Researcher: The target is glutamine--fructose-6-phosphate aminotransferase from Deefgea: MPIASVDLSSPHSNTAERGGLLQAINDQAALYANLIEHAKANTLAPWLQQPERFADTQAVLLIASGSSFHAAQVARFWIESLANLPTQVELASEFCYQHLRSRPHTLVIILAESGEAADTLAALKYAQQLDYPLTIAIGHHADSTLMQQAQWQLVLEVGEQHSRIATKTFCAQLLGLFLITQTLAQSQNQAIPSDIDAELAALPYAIAQVLSLAPQLKQWAQCLQQPSAIFITARQNYTPIASEGALKFKAMAHRLAEACSCGELKHGIASLATQKIALIACLPWDSVAEKNLADLRQFHHHHCAIFVLSDTPLTKINGLNSIQMPYKLNHLNPLLYAIALQLLAYYTSTTSDSFEQNIKKATSKDVA

The starting design is a 65-residue minibinder: MDEKVRELREVVDEIIDGGTATPELLRSARAFFAAWNDIDTSGEELLRRLVRLADAIQRWRASQR

The predicted pose of the binder on its target:
């Protein structure tokens, strides 16, 4: 009986890092339906139903790293607009090197993936040394060091993770932060938007609709093999989603990728006019969307490929590629764009493998 | 990806300089590299042309044995 061939791929190869990634992306609709049911049953965290516990809160400090930092940046918009609380977002790696004084009535929220990262634990320790009145940890593992040491916890169980690349954990953190925002809004006597319960109920279906974009996103992934760099652009509360997308292109596909606010495109990307670039726009259709589209069209003259995700149909115009998002939410709408970018980055990675296999076939002197 | 395509260009150039390239290989190489340098080429077309070029090179190698 012949000895099975040894797999020489490293645990850090594109193939090894993708183990279970597509499954994690595809599981998100069911995972968040389950989290929403637990929130309704008050079994995620009892304090989510106790807005009086936050009545004296006057500011929020979010502390996070990586993908969790991008989730916190989205949540700042929710907390400021819905709860009317000043909100700051800090990197865990930078927070403990500041000369801060504790500010009274400040809620600290620390987000983590594993709950074991040194920077995250140092940030909690520093917050405790500053004697902030309340520190909440958001994570995925109740037995993690962070969750064991924080005063209050929100544990967002998303099942087993086979990859270190955040996908389902990122969007779970968005959902968890949105739930906390509702509690904070109630604590501040803010009018509760009438559409929140309907939006939460629609979220699993909306995600399933975005997942059905896989064939169109595979086509874009093929186009994305030509450019040497990828820029993802958005505005306002979608700018952190663009940053998360850029991170996914780096982590999954090993591509040079950067996020840039729509209003900042003219300050940087114009100087790259001689490079082959891709510009991916997250363009939810709002009162300024036509202006943003016009701004994007200027970059077609810079020999860049333009790809637009929008929740309205766009007619093809002079090298502008578009996909209509198949569902539109309100407050949680950025989550749908994040999932589309997760799929696109995933398929960009697998398409790169297909291109590389054919190049290797052509350049190798070894006969298969 | 640019570096890998550059390696492919080098292989094609070596075959052409050797004087034994088939007409099929020459046509498929021209088609692929023209598409690679045109930002408006669809990704499906890019991959299709790459597959054709890879196949042409493999057939050329078989003819050199």
């Amino acid at each position: 009986m012949p000895i099975a061939s040894v797999d020489l791929s490293s645990p850090h190869s594109n193939t090894a890092e993708r183990g279970g990634l597509l499954q994690a992306i595809n599981d998100q609709a069911a995972l968040y339906a389950n989290l929403i049911e637990h929130a309704k049953a008050n079994t995620l965290a009892p304090w989510l139903q106790q807005p009086e516990r936050f009545a004296d809160t006057q500011a929020v400090l979010l502390i996070a790293s990586g993908s969790s930092f991008h989730a916190a940046q989205v949540a700042r918009f929710w907390i400021e607009s819905l709860a009317n609380l000043p909100t700051q977002v800090e990197l865990a790696s930078e927070f403990c090197y500041q000369h801060l004084r504790s500010r009274p009535h400040t809620l600290v929220i620390i987000l983590a993936e594993s709950g074991e990262a040194a920077d995250t634990l140092a940030a909690l320790k520093y917050a405790q040394q500053l004697d902030y009145p309340l520190t909440i940890a958001i994570g995925h593992h109740a037995d993690s060091t962070l969750m064991q040491q924080a005063q209050w916890q929100l544990v967002l169980e998303v099942g087993e993770q086979h990859s270190r690349i955040a996908t389902k954990t990122f969007c779970a953190q968005l959902l968890g932060l949105f739930l906390i925002t509702q509690t904070l809004a109630q604590s501040q006597n803010q009018a509760i938007p009438s559409d929140i319960d309907a939006e939460l109920a629609a979220l699993p279906y909306a995600i399933a609709q975005v997942l059905s974009l896989a064939p169109q996103l595979k086509q874009w992934a093929q186009c994305l093999q030509q450019p040497s760099a990828i820029f993802i652009t958005a505005r306002q509360n979608y700018t952190p989603i663009a940053s998360e997308g850029a991170l996914k292109f780096k982590a999954m596909a090993h591509r040079l990728a950067e996020a840039c606010s729509c209003g900042e495109l003219k300050h940087g990307i114009a100087s790259l006019a001689t490079q082959k670039i891709a510009l991916i726009a997250c363009l939810p259709w709002d009162s300024v969307a036509e202006k943003n589209l016009a701004d994007l069209r200027q970059f077609h003259h810079h020999h860049c490929a333009i790809f637009v995700l929008s929740d309205t149909p766009l007619t093809k115009i002079n090298g502008l590629n578009s996909i209509q998002m198949p569902y539109k939410l309100n407050h949680l709408n950025p989550l749908l764009y994040a999932i589309a970018l997760q799929l696109l980055a995933y398929y960009t990675s697998t398409t790169s493998d297909s291109f590389e296999q054919n190049i290797k076939k052509a350049t190798s002197k070894d006969v298969a | 990806m640019d570096e890998k395509v550059r390696e492919l260009r080098e292989v094609v150039d070596e075959i052409i300089d050797g004087g034994t390239a088939t007409p099929e290989l020459l046509r498929s190489a021209r088609a692929f590299f023209a598409a690679w340098n045109d930002i408006d080429t669809s990704g499906e077309e890019l991959l299709r042309r790459l597959v054709r070029l890879a196949d042409a090179i493999q057939r050329w190698r078989a003819s050199q044995r």

How does it sit?

Modeller: Binder helices 1 and 3 meet a helical stretch of the target, with L8, L46, L47 and L50 covering the target's F355 and I359. Binder W36 lies against target Q225 and Q226, and binder D55 pairs with target K361. All structures and binding effects here are computed and would need experimental confirmation.

Researcher: Does G to S at position 43 give the target a stronger partner?

Modeller: No, a weaker one is predicted. Binder loop residue G43 grazes target Q222 and C223, and with serine there is no reliable placement. The loop may need glycine's flexibility or small size.

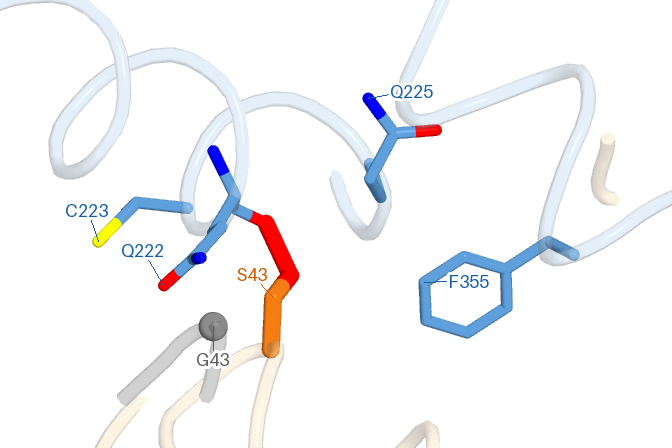
G to S at position 43 near target Q222 and C223, with the old side chain gray, the new orange and the target blue. Only one of the repeated predictions is pictured each time, with dashes for its possible hydrogen bonds; a bond that most other predictions lack is treated as absent in the text.

Researcher: Is the effect of N to E at position 37 positive, negative or null?

Modeller: Strongly positive in the prediction, making this the reference. On helix 2, asparagine brushes target K276, while glutamate brushes K276 and Q226. Such light contacts hardly explain the gain, though attraction to the positive lysine could contribute.

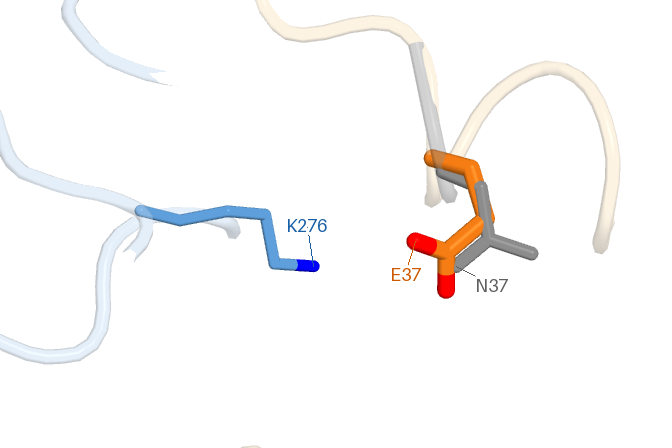
N to E at position 37, beside target K276.

Researcher: Does combining D to P at position 2, K to R at 4 and I to M at 39 weaken the interaction?

Modeller: No, the modelled interaction tightens, and all three carry forward. On helix 1, P2 settles against target S228, which aspartate only skimmed, and R4 keeps lysine's packing while adding a salt bridge to target E356. In the loop, flexible M39 retains target K276, H303 and A305, exchanging H302 for Q226 and P227. No substitution can take sole credit.

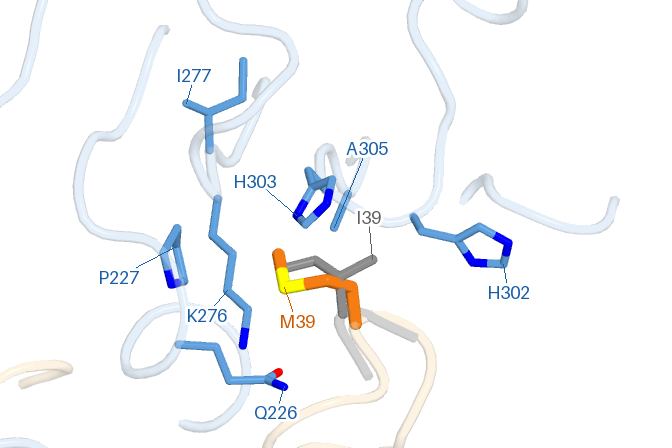
I to M at position 39, among target Q226, P227, K276, H303 and A305.

Researcher: Would W to T at position 36 bind weaker or stronger than the reference?

Modeller: Much weaker, by prediction. The helix 2 tryptophan rests on target Q225 and Q226, with a backbone hydrogen bond to Q226. The threonine mutant finds no dependable pose, suggesting that a small side chain cannot replace the broad ring.

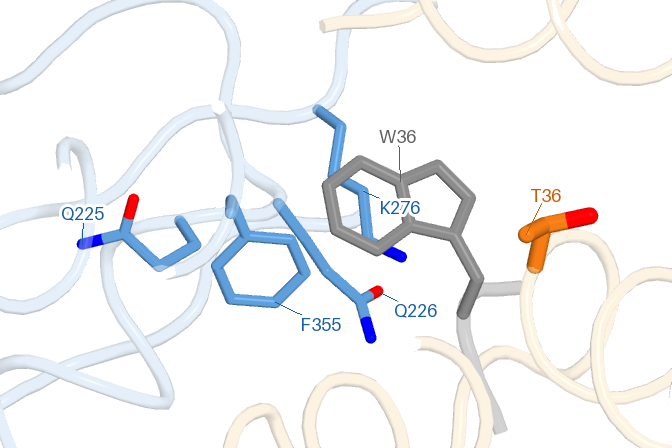
W to T at position 36, with target Q225, Q226, K276 and F355.

Researcher: P to I at position 2 with R to E at 4 would impair recognition. True?

Modeller: True, predicted recognition is impaired. Isoleucine keeps proline's contact with target S228, but E4 replaces the salt bridge with a negative charge beside target E356. Repulsion is a plausible cause, though untested alone.

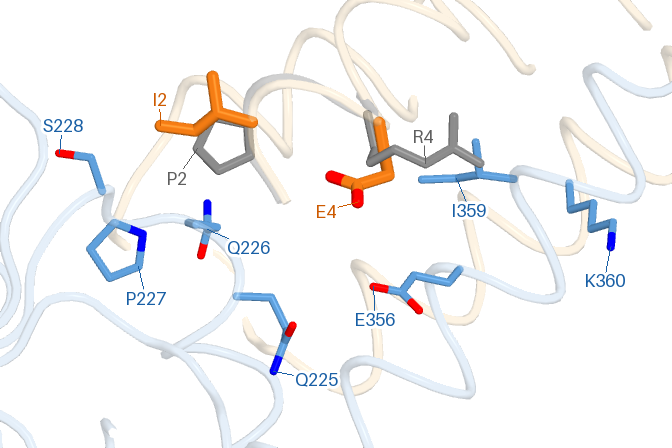
R to E at position 4 and P to I at 2, with target S228, E356 and I359.

Researcher: Assess whether M to W at position 39 with L to Y at 50 damages binding.

Modeller: It does; computed binding suffers badly, and no convincing complex emerges. Binder M39 fits beside target P227 and K276, while L50 on helix 3 touches target F355, N358 and I359. Either larger ring could crowd its site.

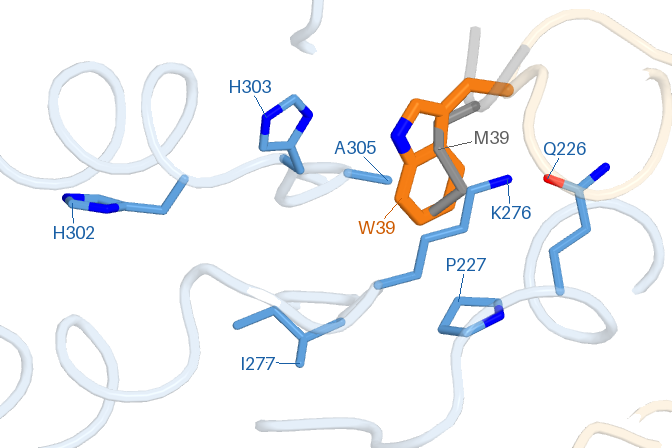
M to W at position 39, with target P227, K276 and A305.

Researcher: Do R to K at position 4, A to G at 35 and E to D at 37 make a stronger partner?

Modeller: No, a far weaker one is expected. K4 keeps its packing but loses the bridge to target E356. Binder E37 bridges to target K276 in the reference, whereas the shorter D37 offers only a backbone hydrogen bond. G35 gains a backbone bond to target Q226 but may loosen helix 2. Reach seems to matter as well as charge, though the effects are inseparable.

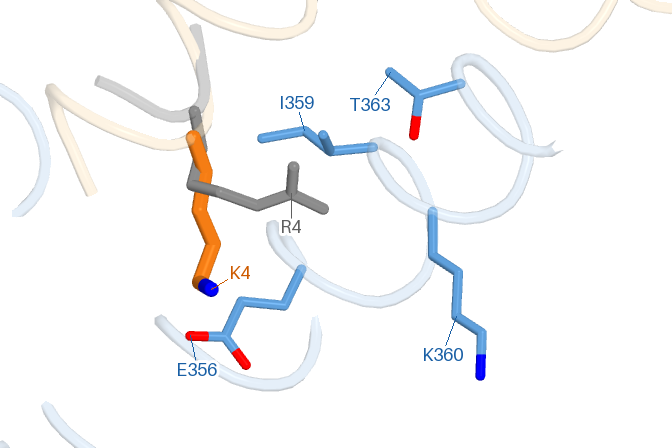
R to K at position 4, near target E356 and I359.

Researcher: What is the effect on affinity of V to Y at position 11, M to K at 39 and G to N at 43?

Modeller: Sharply negative in the model, with no trustworthy pose. Tyrosine adds bulk where binder V11, on helix 1, meets target T363. Lysine brings like charge toward target K276, and asparagine removes the loop glycine. Any could be responsible.

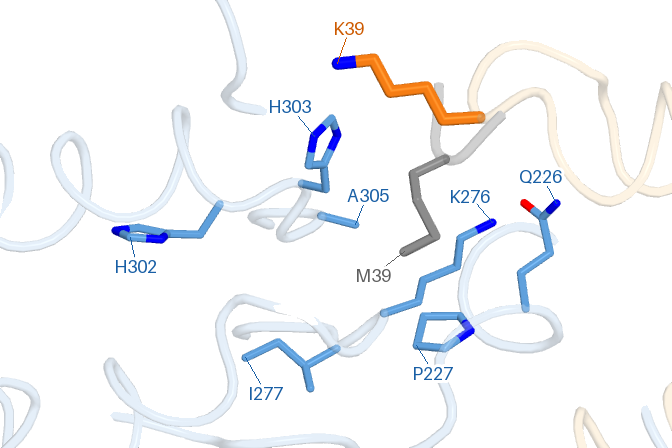
M to K at position 39, with target P227, K276 and H303.

Researcher: Does L to I at position 8 weaken the interaction?

Modeller: Yes, it is predicted to. This helix 1 residue keeps target I359 but trades T363 for A362, and binder R4 loses its packing against target E356. Isoleucine branches closer to the backbone, which may shift the helix's fit.

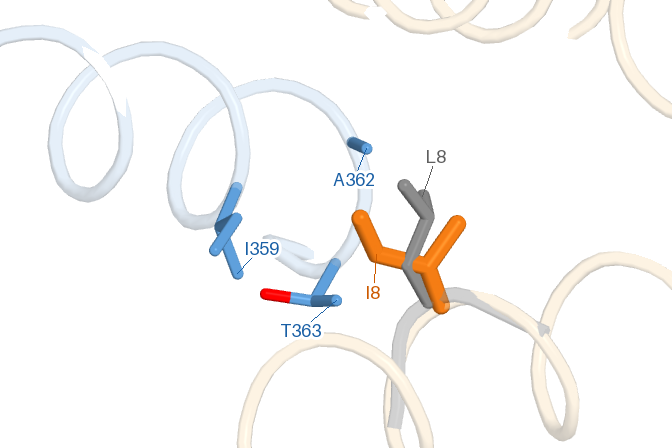
L to I at position 8, with target I359, A362 and T363.

Researcher: Would R to I at position 4 with E to D at 44 bind weaker or stronger?

Modeller: Weaker, the model suggests. I4 still leans on target E356 and I359 but cannot form a salt bridge. Binder loop residue 44 loses its backbone hydrogen bond to target Q222, although binder L47 gains one. Packing alone may be insufficient at position 4.

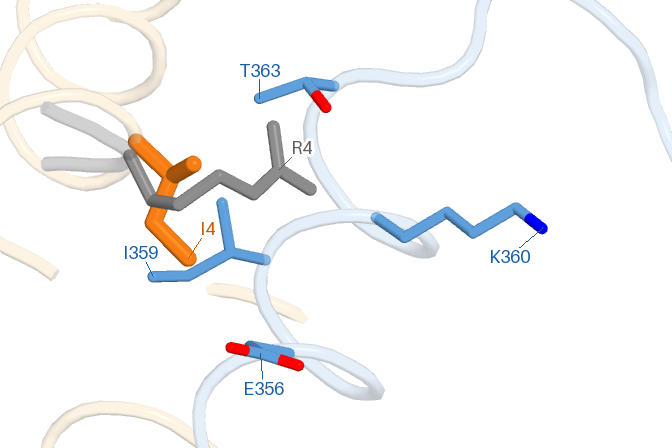
R to I at position 4, near target E356 and I359.

Researcher: A to G at position 35 with M to P at 39 would impair recognition. True?

Modeller: True, according to the prediction. Like alanine, G35 only grazes target Q226. P39 gives up methionine's contacts, and binder D38 loses its backbone bond to Q226. Short, rigid proline probably leaves that patch uncovered.

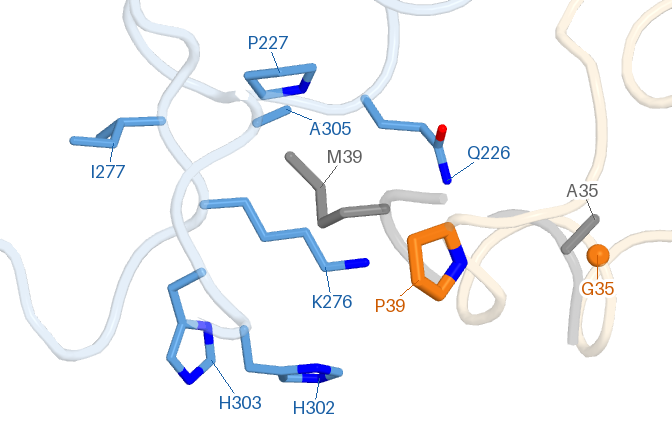
M to P at position 39 and A to G at 35, with target Q226, P227 and K276.

Researcher: Assess V to Q at position 11, W to L at 36 and S to D at 42.

Modeller: Predicted binding suffers greatly. Q11 keeps target T363 and adds a hydrogen bond to its backbone, while loop residue 42 loses a faint contact with target C223. L36 makes a backbone bond to target K276 but abandons Q225 and Q226. Given the threonine result, losing tryptophan is the likeliest cause.

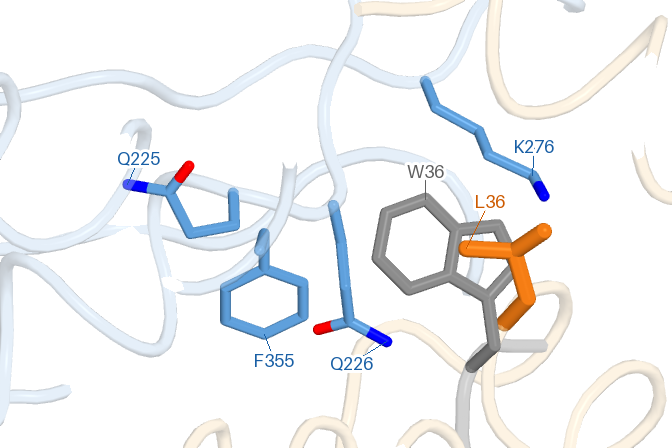
W to L at position 36, with target Q225, Q226 and K276.

Researcher: Do D to N at position 38 and E to Q at 45 give a stronger partner?

Modeller: Yes, a stronger one is predicted, and it becomes the reference. In the loop, N38 loses aspartate's backbone bond to target Q226. On helix 3, Q45 just reaches target Q222, where glutamate had no lasting contact. Binder L47 gains a backbone bond to Q222, but so did a weaker mutant. The contacts leave the gain unexplained; removing negative charge may help.

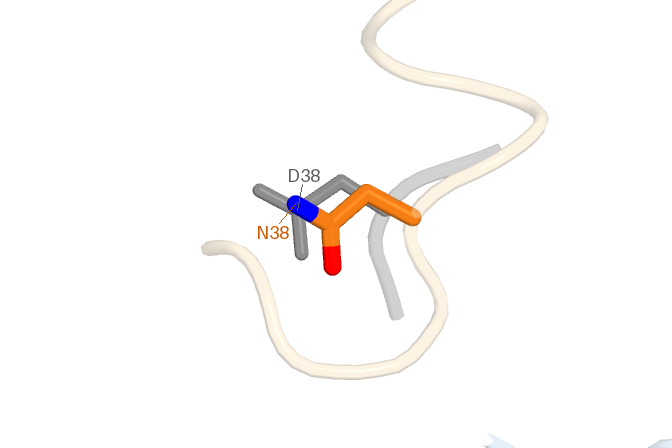
D to N at position 38, with no target residue close enough to draw.

Researcher: Is the effect of W to Q at position 36, L to V at 47 and A to S at 54 positive, negative or null?

Modeller: Strongly negative, as computed. Tryptophan covers target Q225, Q226 and F355, whereas glutamine scarcely touches the target. On helix 3, V47 keeps target F355 but loses S354 and the bond to Q222, while S54 swaps packing on target N358 for a hydrogen bond to its backbone. The missing ring is again a likely contributor.

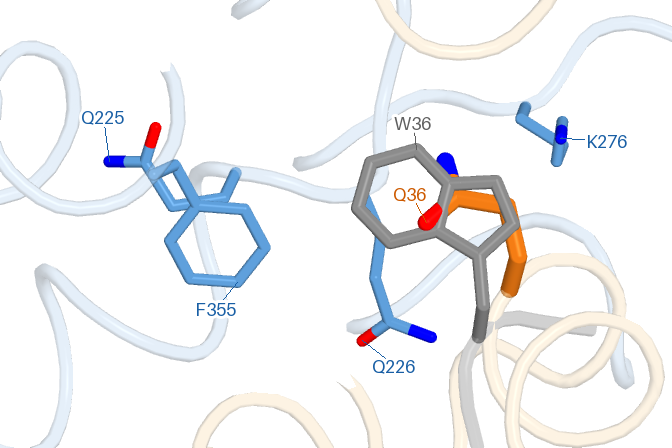
W to Q at position 36, with target Q225, Q226 and F355.

Researcher: Which design is best overall, and what does this target want?

Modeller: The best, predicted to bind far better than the start, carries P2, R4, E37, N38, M39 and Q45: MPERVRELREVVDEIIDGGTATPELLRSARAFFAAWENMDTSGEQLLRRLVRLADAIQRWRASQR

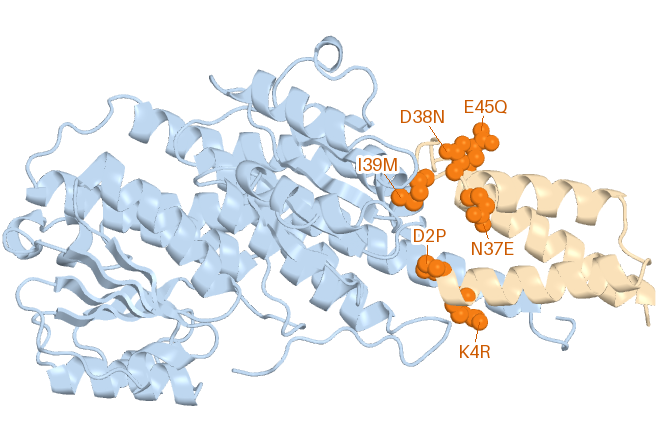
The final complex, with the target pale blue, the binder pale orange and changed side chains as orange spheres.

The predictions favor tryptophan at binder position 36 against target Q225, Q226 and F355, glycine at 43, and leucine at 8 against target I359. They favor long charged side chains: R4 opposite target E356, and E37 opposite target K276. With less certainty, since these were only changed alongside others, they favor leucines at 47 and 50 over target F355, flexible methionine at 39, and neutral amides at 38 and 45. Binder D55, Q58 and R61 hold target K361 through S364 but remain untested. The predictions argue against shrinking W36, replacing G43 or putting isoleucine at 8, and more tentatively against shortening the charged pairs, placing like charges together or adding bulk at 11, 39 or 50.